Engineer: The target is a SET domain-containing protein from Verrucomicrobiota.

Target sequence: METGTTNQHNLEGRSSTPALHDEIVAETEWVVFRRSPIHGIGGFAKKDIPAGTRILEYVGEKITKEESARRCQANNVYIFCLNDRYDIDGNVPWNPARFLNHSCRPNCETELDEDEERIWILALRDIRAGEELTFNYGYDLSEYKDYPCNCGAPDCVGYIVAEEFFEHVRRQRELERIAAEGGSSTPAQPRGQNPPATSAAQSPR

Starting minibinder: MSFLEEQKIEAEKLKKLAKSQEHFFFLLSMYILQKPKKQRYEIDQNAPKFFPSQEEADEFLLFYSKIRKIYKSLFGFNF

Computed backbone of the complex, before any changes:
Amino acid sequence: METGTTNQHNLEGRSSTPALHDEIVAETEWVVFRRSPIHGIGGFAKKDIPAGTRILEYVGEKITKEESARRCQANNVYIFCLNDRYDIDGNVPWNPARFLNHSCRPNCETELDEDEERIWILALRDIRAGEELTFNYGYDLSEYKDYPCNCGAPDCVGYIVAEEFFEHVRRQRELERIAAEGGSSTPAQPRGQNPPATSAAQSPR
Amino acid sequence: MSFLEEQKIEAEKLKKLAKSQEHFFFLLSMYILQKPKKQRYEIDQNAPKFFPSQEEADEFLLFYSKIRKIYKSLFGFNF
């Protein structure tokens, strides 16, 4: 006779639906990782985090620049430049920082330590418990339209780009809006029921 | 002296040294890449003031984006 513990543990014992505990996929000293309204999984402050705190390390596989180029061509979006010899590929299970989302108005940034051996996620300001941790991914303008942004910031530029490209992207979007208004056909098209592209994914993949 | 006026003076020096528009874009890109991150943002905000047209400013920013990518790859995570 089998016991009910095998068939019944955990699944039937959940009487409440706490948003954080039932969806936690990873946890560190400062951060809980769970579903994000921005995209996919995100990291959320477990407690207040003072400005300047090194919250967690972005860890991964050290790879040569040559291997990094091959992996980038295969659409690995988790690679950070480390130094003139190596990059870090953060697409590994032991790197929960890979879940941190982009924001146009982030509360964190990446910081390379003095030895150029480690990358830290650093608090840019005081962060309250429950806030989602975000940083700017620092993307250039190459194919930036493939990387939409849903960070929710009031001044979001709509795409994942480094801050120094924000005004350019804003201007290009305004020009496209004006051109679409001037070129739109008069009647509404019956086939306009297509949903927009899938919700913004954590990565273009 | 504002940073904008200093940047315009420096850009004019680089334009006089340049042998072509592409050479000017390269010299200006290298000047910008040597600045701290915050100052690079200010230069981008003011780029239309360095060029005779917004179209040329947009051409520069696309060029700069490519140079920035190469620079980052060669010199690591110094951004």
């Amino acid at each position: 006779m089998e016991t009910g513990t095998t068939n019944q543990h955990n699944l039937e014992g959940r009487s409440s639906t706490p948003a954080l505990h039932d969806e936690i996929v990873a946890e560190t000293e400062w951060v809980v990782f769970r579903r994000s309204p921005i995209h996919g999984i995100g990291g959320f402050a477990k407690k207040d985090i003072p400005a300047g705190t090194r919250i967690l390390e972005y860890v991964g596989e050290k790879i040569t620049k040559e291997e990094s180029a091959r992996r980038c061509q295969a659409n690995n979006v988790y690679i950070f430049c480390l130094n003139d010899r190596y990059d870090i590929d953060g697409n590994v299970p032991w790197n929960p920082a890979r879940f941190l989302n982009h924001s146009c108005r982030p509360n964190c940034e990446t910081e390379l330590d003095e030895d150029e051996e480690r990358i830290w996620i650093l608090a840019l300001r005081d962060i309250r418990a429950g806030e989602e941790l975000t940083f700017n991914y620092g993307y250039d303008l190459s194919e930036y339209k493939d990387y939409p942004c849903n960070c929710g910031a009031p001044d979001c530029v709509g795409y994942i780009v480094a801050e120094e490209f924000f005004e350019h992207v804003r201007r290009q979007r305004e020009l496209e809006r004006i051109a679409a208004e001037g070129g739109s056909s008069t009647p509404a098209q019956p086939r306009g029921q297509n949903p927009p592209a899938t919700s913004a994914a954590q990565s273009p993949r | 002296m504002s940073f904008l006026e200093e940047q315009k003076i420096e850009a004019e020096k680089l334009k006089k040294l340049a042998k072509s528009q592409e050479h000017f874009f390269f010299l200006l890109s290298m000047y910008i890449l040597q600045k701290p991150k915050k100052q690079r943002y200010e230069i981008d905000q003011n780029a239309p003031k360095f060029f005779p047209s917004q179209e040329e400013a947009d051409e520069f920013l696309l060029f700069y984006s490519k140079i920035r990518k190469i620079y980052k790859s060669l010199f690591g995570f110094n951004f």

Analyst: All structures and binding outcomes here are computed predictions, not measurements.

Engineer: The first variant is Asp58Glu/Lys69Tyr. In binder helix 4, Asp58 hydrogen-bonds to target His168 and Gln172 and forms a salt bridge with Arg171, while binder Lys69 rests against target Asp140. How is it predicted to fare against the starting design?

Analyst: Far worse, so the start remains the incumbent. No reliable bound arrangement emerges. A longer acid may disrupt the polar network, or tyrosine may suit the acidic neighbour poorly, but the two effects cannot be separated.

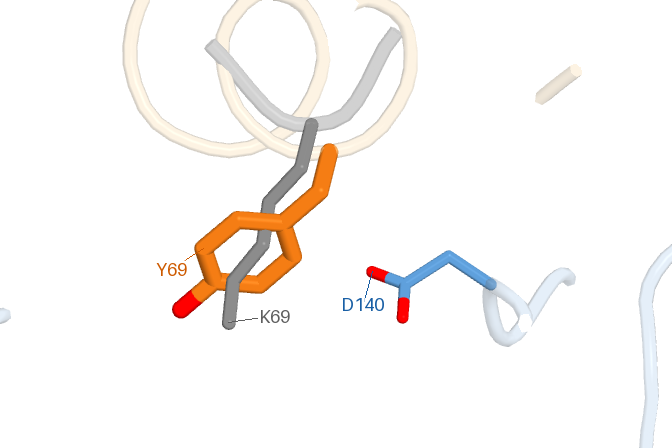
Lys69Tyr beside target Asp140, with the old side chain gray, the new one orange and the target residue blue. Here and below, any dashes link polar atoms that lie close in one sampled model; the discussion ignores those that don't recur across predictions.

Engineer: Tyr41, in binder helix 3, lies against target Glu163. Is Tyr41Val predicted to bind more strongly or more weakly than the incumbent?

Analyst: More strongly, and it becomes the incumbent. Val41 touches both target Glu163 and Glu164. Binder Gln45 also gains a hydrogen bond to the target's Glu163 backbone and contacts with Glu164 and Glu167. The smaller side chain may let helix 3 settle closer.

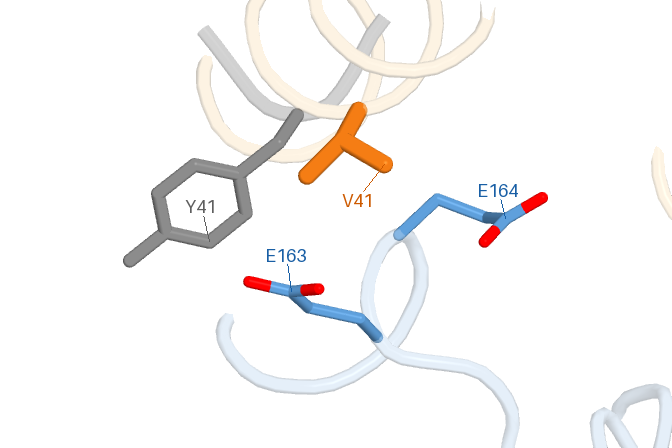
Tyr41Val with target Glu163 and Glu164.

Engineer: Binder Arg68, in helix 4, hydrogen-bonds to the target's Gly138 backbone, pairs with Glu164 and leans on Phe165. Binder Lys69 only grazes target Asp140. Is Arg68Val/Lys69Asp expected to enhance or reduce affinity?

Analyst: It is expected to reduce it greatly, and no convincing complex forms. Valine cannot make arginine's polar bonds, and aspartate may repel target Asp140. Either could be responsible.

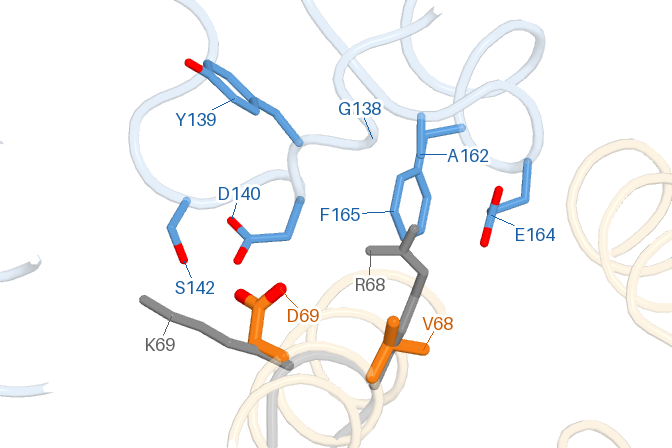
Arg68Val/Lys69Asp with target residues including Gly138, Asp140, Glu164 and Phe165.

Engineer: Arg68Leu alone replaces that same link to target Gly138, Glu164 and Phe165. Claim: it is a better predicted binder than the incumbent. Agree or disagree?

Analyst: Disagree; it is predicted to bind far worse, with no dependable pose. Hydrophobic bulk alone seems insufficient here. The position probably needs a side chain that reaches the target backbone and donates a hydrogen bond.

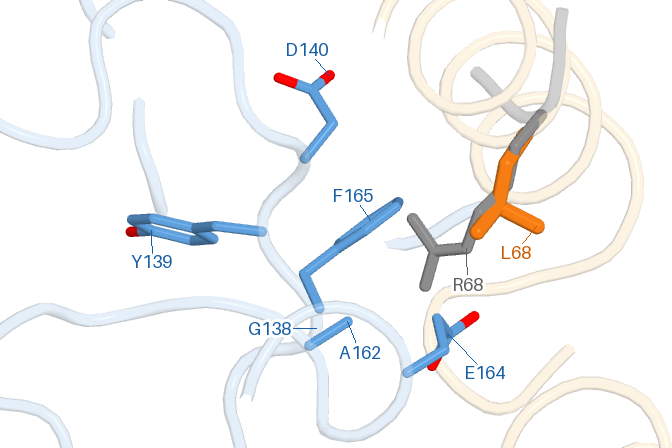
Arg68Leu with target residues including Gly138, Glu164 and Phe165.

Engineer: Binder Leu74, late in helix 4, brushes target Asn83 and Asp84. Binder Gly76, in the following loop, brushes target Cys81, Leu82 and Asn83. How does Leu74Ser/Gly76Val fare in the predictions?

Analyst: Far worse than the incumbent, and the binder sits differently. Its Ser74 makes a backbone hydrogen bond with target Cys81 and touches Gly138. Its Val76 makes one with target Ile79 and touches Ile79 and Cys81. These contacts apparently do not compensate for leaving the earlier arrangement, and either edit could cause the move.

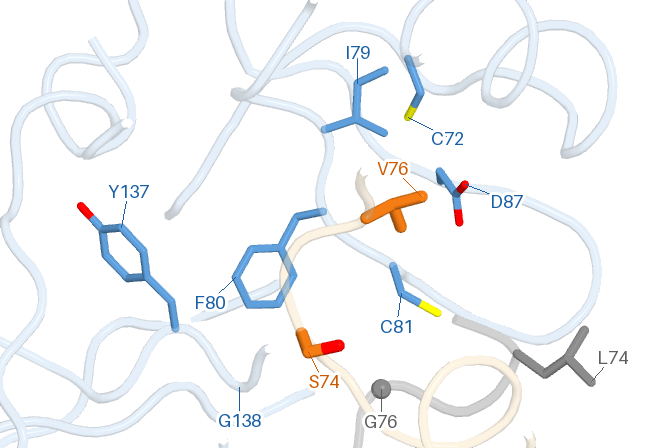
Leu74Ser/Gly76Val with target residues including Ile79, Cys81 and Gly138.

Engineer: Phe79, at the binder's C-terminus, has no consistent target contact. Is Phe79Ile a stronger or weaker predicted binder?

Analyst: Neither; it is modelled about on par with the incumbent, which stays. Isoleucine finds no lasting partner either, which probably explains the tie.

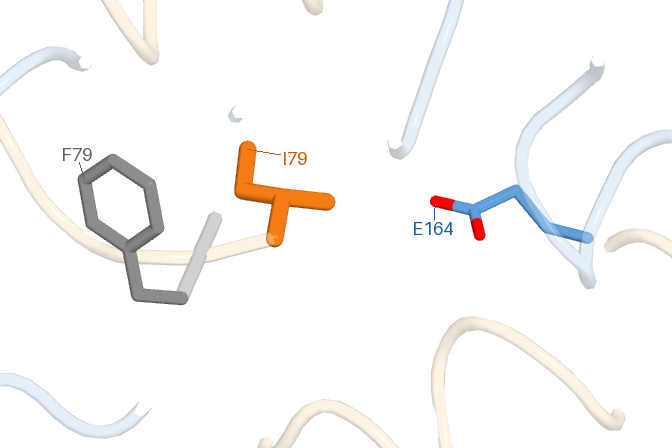
Phe79Ile, with target Glu164 drawn.

Engineer: Phe79Arg puts a charge at that same unengaged position. Is it expected to enhance or reduce affinity?

Analyst: It is expected to do neither, so Phe79 stays. Arg79 reaches target Leu112. Elsewhere, binder Tyr64 gains a hydrogen bond to target Glu164, while binder Gln45 loses its bond to target Glu163. The gains and losses may offset each other.

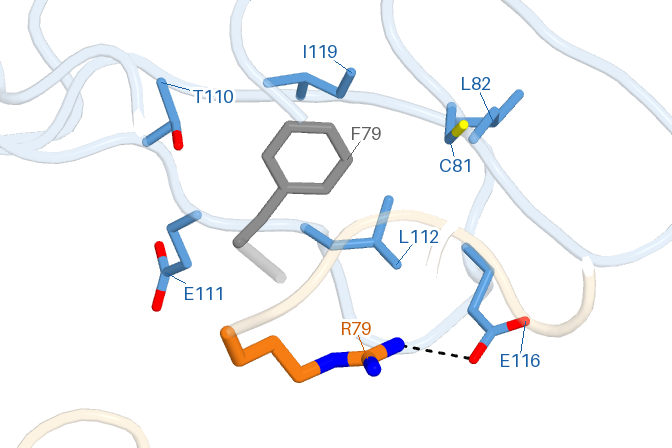
Phe79Arg with target residues including Thr110, Glu111 and Leu112.

Engineer: Leu74Tyr enlarges the binder residue that skims target Asn83 and Asp84. Claim: it improves predicted binding. Agree or disagree?

Analyst: Disagree; predicted binding is far worse. Tyr74 holds no stable target contact and the binder shifts, separating its Val41 from target Glu164 and breaking its Gln45 bond to target Glu163. Leucine may help position the end of helix 4 in a way that a bulky ring cannot.

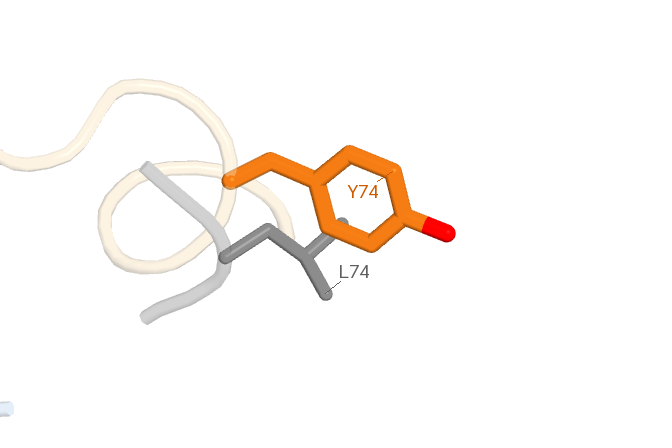
Leu74Tyr, with no target residue near enough to draw.

Engineer: Binder Ser65, in helix 4, hydrogen-bonds to the target's Leu141 backbone and nestles against Leu141 and Phe165. Binder Phe79 has no regular partner. How is Ser65Val/Phe79Gln predicted to fare?

Analyst: Far worse, with no trustworthy placement. Ser65Val is the likelier cause, since other edits at position 79 are tolerated, though it is not isolated. Valine removes the hydroxyl and adds a branch in what may be a tight space.

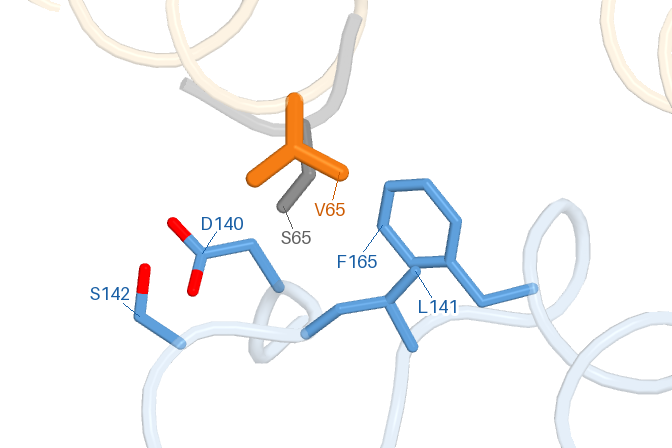
Ser65Val with target Asp140, Leu141, Ser142 and Phe165.

Engineer: Leu74Glu puts an acid where leucine lightly meets target Asn83 and Asp84. Is predicted binding stronger or weaker?

Analyst: Much weaker, and the prediction settles on no clear pose. Repulsion from target Asp84 could contribute. Since uncharged tyrosine also does badly, leucine's shape and hydrophobicity may matter more, although its slight contacts do not explain such sensitivity.

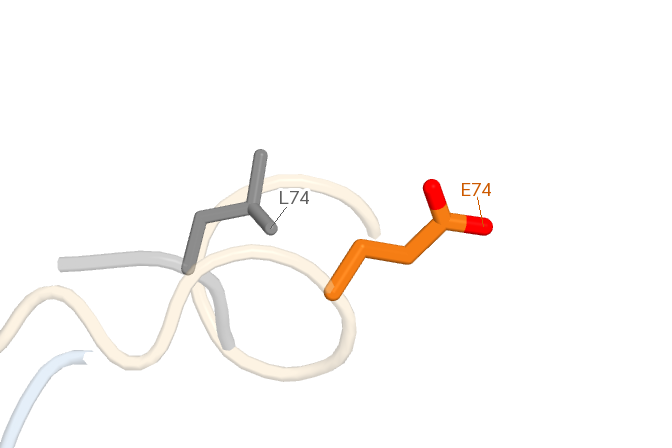
Leu74Glu, with no target residue near enough to draw.

Engineer: Binder Asp44, in helix 3, sits against target Glu164, acid beside acid. Binder Lys72, in helix 4, grazes target Cys81 and Gly138. Is Asp44Lys/Lys72Ile expected to enhance or reduce affinity?

Analyst: It is expected to enhance it, and both edits join Tyr41Val in the incumbent. Lys44 forms a salt bridge with target Glu164, and Ile72 rests on target Cys81. Binder Leu61 gains contact with target Leu141 and Phe165, though binder Gln45 and Asp58 lose hydrogen bonds. Relieved repulsion and better nonpolar packing are both plausible, so neither edit gets sole credit.

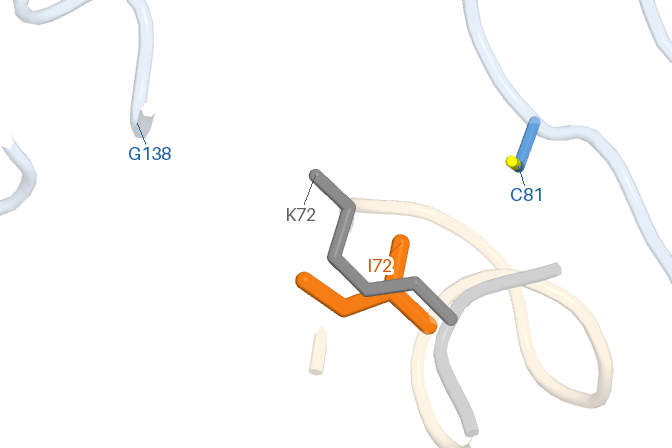
Lys72Ile with target Cys81 and Gly138.

Engineer: Binder Gln54, in helix 4, lies against target Arg171. Claim: Gln54Arg is a better predicted binder than the incumbent. Agree or disagree?

Analyst: Disagree; it is predicted to bind worse. Arg54 still touches target Arg171, but this brings two positive charges together, and their repulsion is the likely cost.

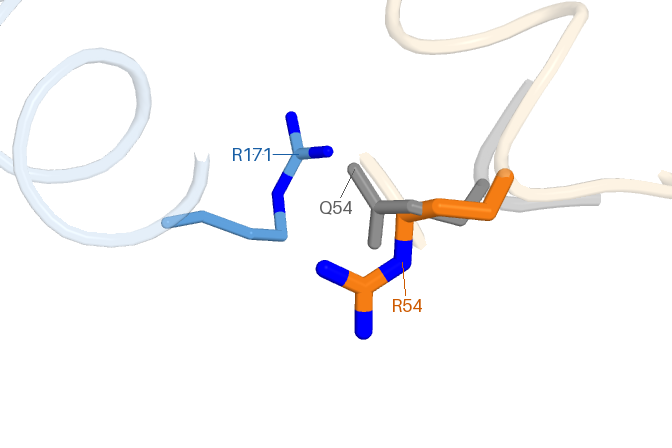
Gln54Arg with target Arg171.

Engineer: Binder Tyr64, in helix 4, hydrogen-bonds to target Glu164 and presses against Glu164 and Phe165. How does Tyr64Asn fare in the predictions?

Analyst: Far worse, leaving no credible docked structure. Asparagine can form hydrogen bonds, but it is probably too short to replace this one, and it has no ring to cover target Phe165.

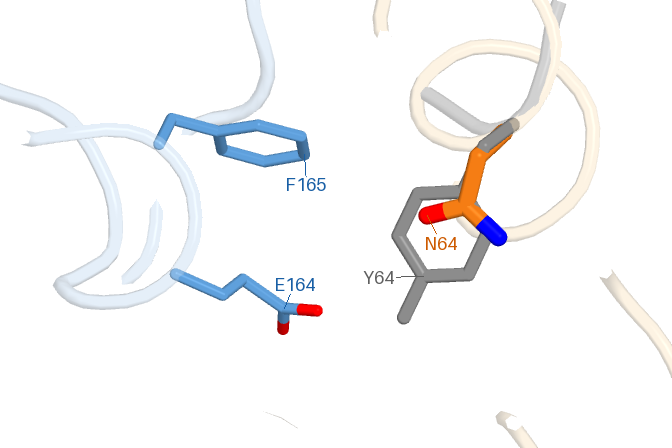
Tyr64Asn with target Glu164 and Phe165.

Engineer: Binder Arg68 still engages target Gly138, Glu164 and Phe165. In the binder's tail, Phe77 touches target Phe80 and pairs backbone to backbone with Cys81. Is Arg68Tyr/Phe77Asn a stronger or weaker predicted binder?

Analyst: Neither; it is modelled about level, and the incumbent stays. In a shifted pose, Tyr68 keeps the hydrogen bond to target Gly138 and contacts Asp140, Glu164 and Phe165. Asn77 only skims target Arg205, and binder Leu61 and Ile72 lose some packing. Tyrosine has the reach and donor group that valine and leucine lack, suggesting that the salt bridge is dispensable, at least alongside these other edits.

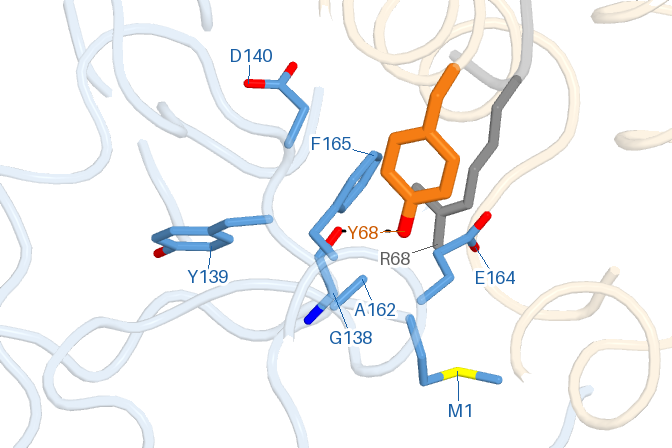
Arg68Tyr with target residues including Gly138, Asp140, Glu164 and Phe165.

Engineer: Binder Lys44 touches target Glu164 and forms a salt bridge with it. Is Lys44Val expected to enhance or reduce affinity?

Analyst: It is expected to enhance it greatly, and Val44 enters the incumbent. It fits against both target Glu164 and Phe165. Binder Gln45 regains its bond to the target's Glu163 backbone, while binder Leu61 loses target Leu141 and Phe165. Compact nonpolar packing seems worth more here than a salt bridge, perhaps because flexible lysine must give up motion and water to form one.

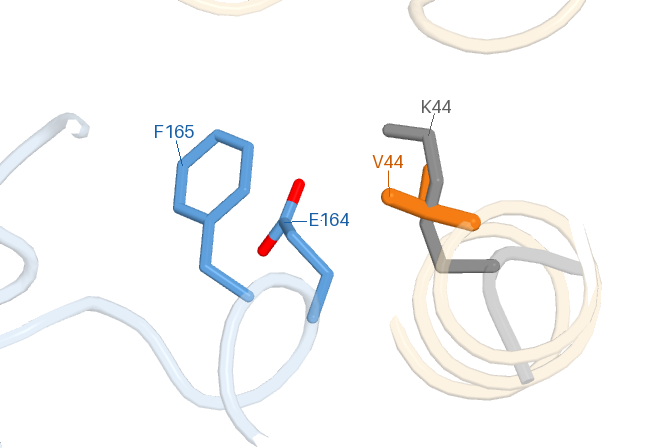
Lys44Val with target Glu164 and Phe165.

Engineer: Asn78, in the binder's tail, has only glancing contact with target Thr110, Glu111 and Leu112. Claim: Asn78Asp improves predicted binding. Agree or disagree?

Analyst: Disagree; predicted binding is worse. Asp78 keeps no regular contact, and neighbouring binder Phe77 loses target Phe80 and Thr110 along with its backbone bond to Cys81. Repulsion from target Glu111 may lift the tail away.

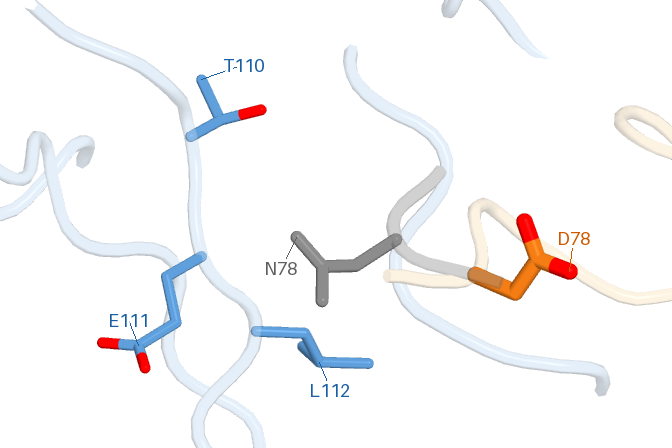
Asn78Asp with target Thr110, Glu111 and Leu112.

Engineer: Binder Arg40, in helix 3, just reaches target Glu164. How is Arg40Lys predicted to fare against the incumbent?

Analyst: About equally, so Arg40 stays. Lysine keeps the positive charge and the same marginal contact, which probably leaves the interface much as it is.

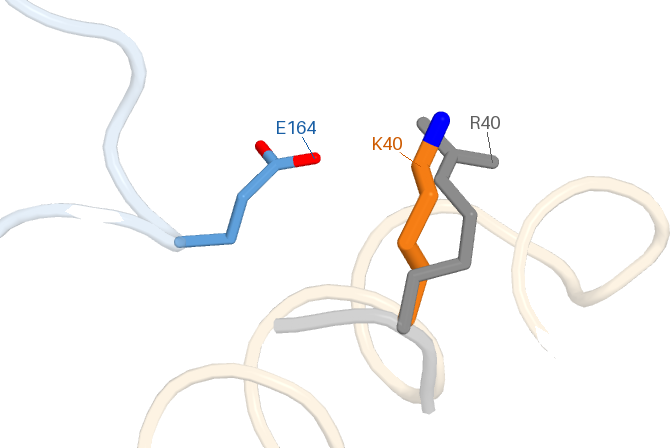
Arg40Lys with target Glu164.

Engineer: Which design ranks best overall?

Analyst: The one carrying Tyr41Val/Asp44Val/Lys72Ile relative to the start. It is predicted to bind far better than the starting design, with a confidently modelled interface.

Its sequence: MSFLEEQKIEAEKLKKLAKSQEHFFFLLSMYILQKPKKQRVEIVQNAPKFFPSQEEADEFLLFYSKIRKIYISLFGFNF

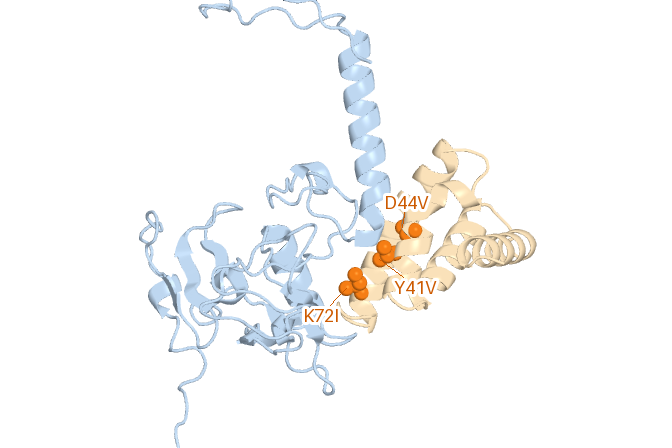
The whole final complex, with the target pale blue, the binder pale orange and the side chains that differ from the start as orange spheres.

Engineer: What does this target want from a binder?

Analyst: The predictions favor compact nonpolar side chains, here valines, at binder positions 41 and 44, against the target's helical Glu163, Glu164 and Phe165. Binder Gln45 adds a hydrogen bond to the backbone there. Although the patch is acidic, valine at 44 outranks a complementary charge.

On binder helix 4, they favor side chains that combine packing with a hydrogen bond: aromatic Tyr64 for target Glu164, small Ser65 for the target's Leu141 backbone, and a long donor such as Arg68 for the target's Gly138 backbone. All three touch target Phe165. Further along, the best design places hydrophobic Ile72 on target Cys81 and keeps Leu74, whose backbone bonds to target Asp84. Its Phe77 lies across the target's strands, though one paired variant replaces it without a net penalty.

The predictions argue against like charges facing target Arg171 or Glu111, aliphatic replacements at binder position 68, a short side chain at 64, replacing Leu74 and probably losing the Ser65 hydroxyl. Binder positions 40 and 79 tolerate the single edits tried but gain nothing from them.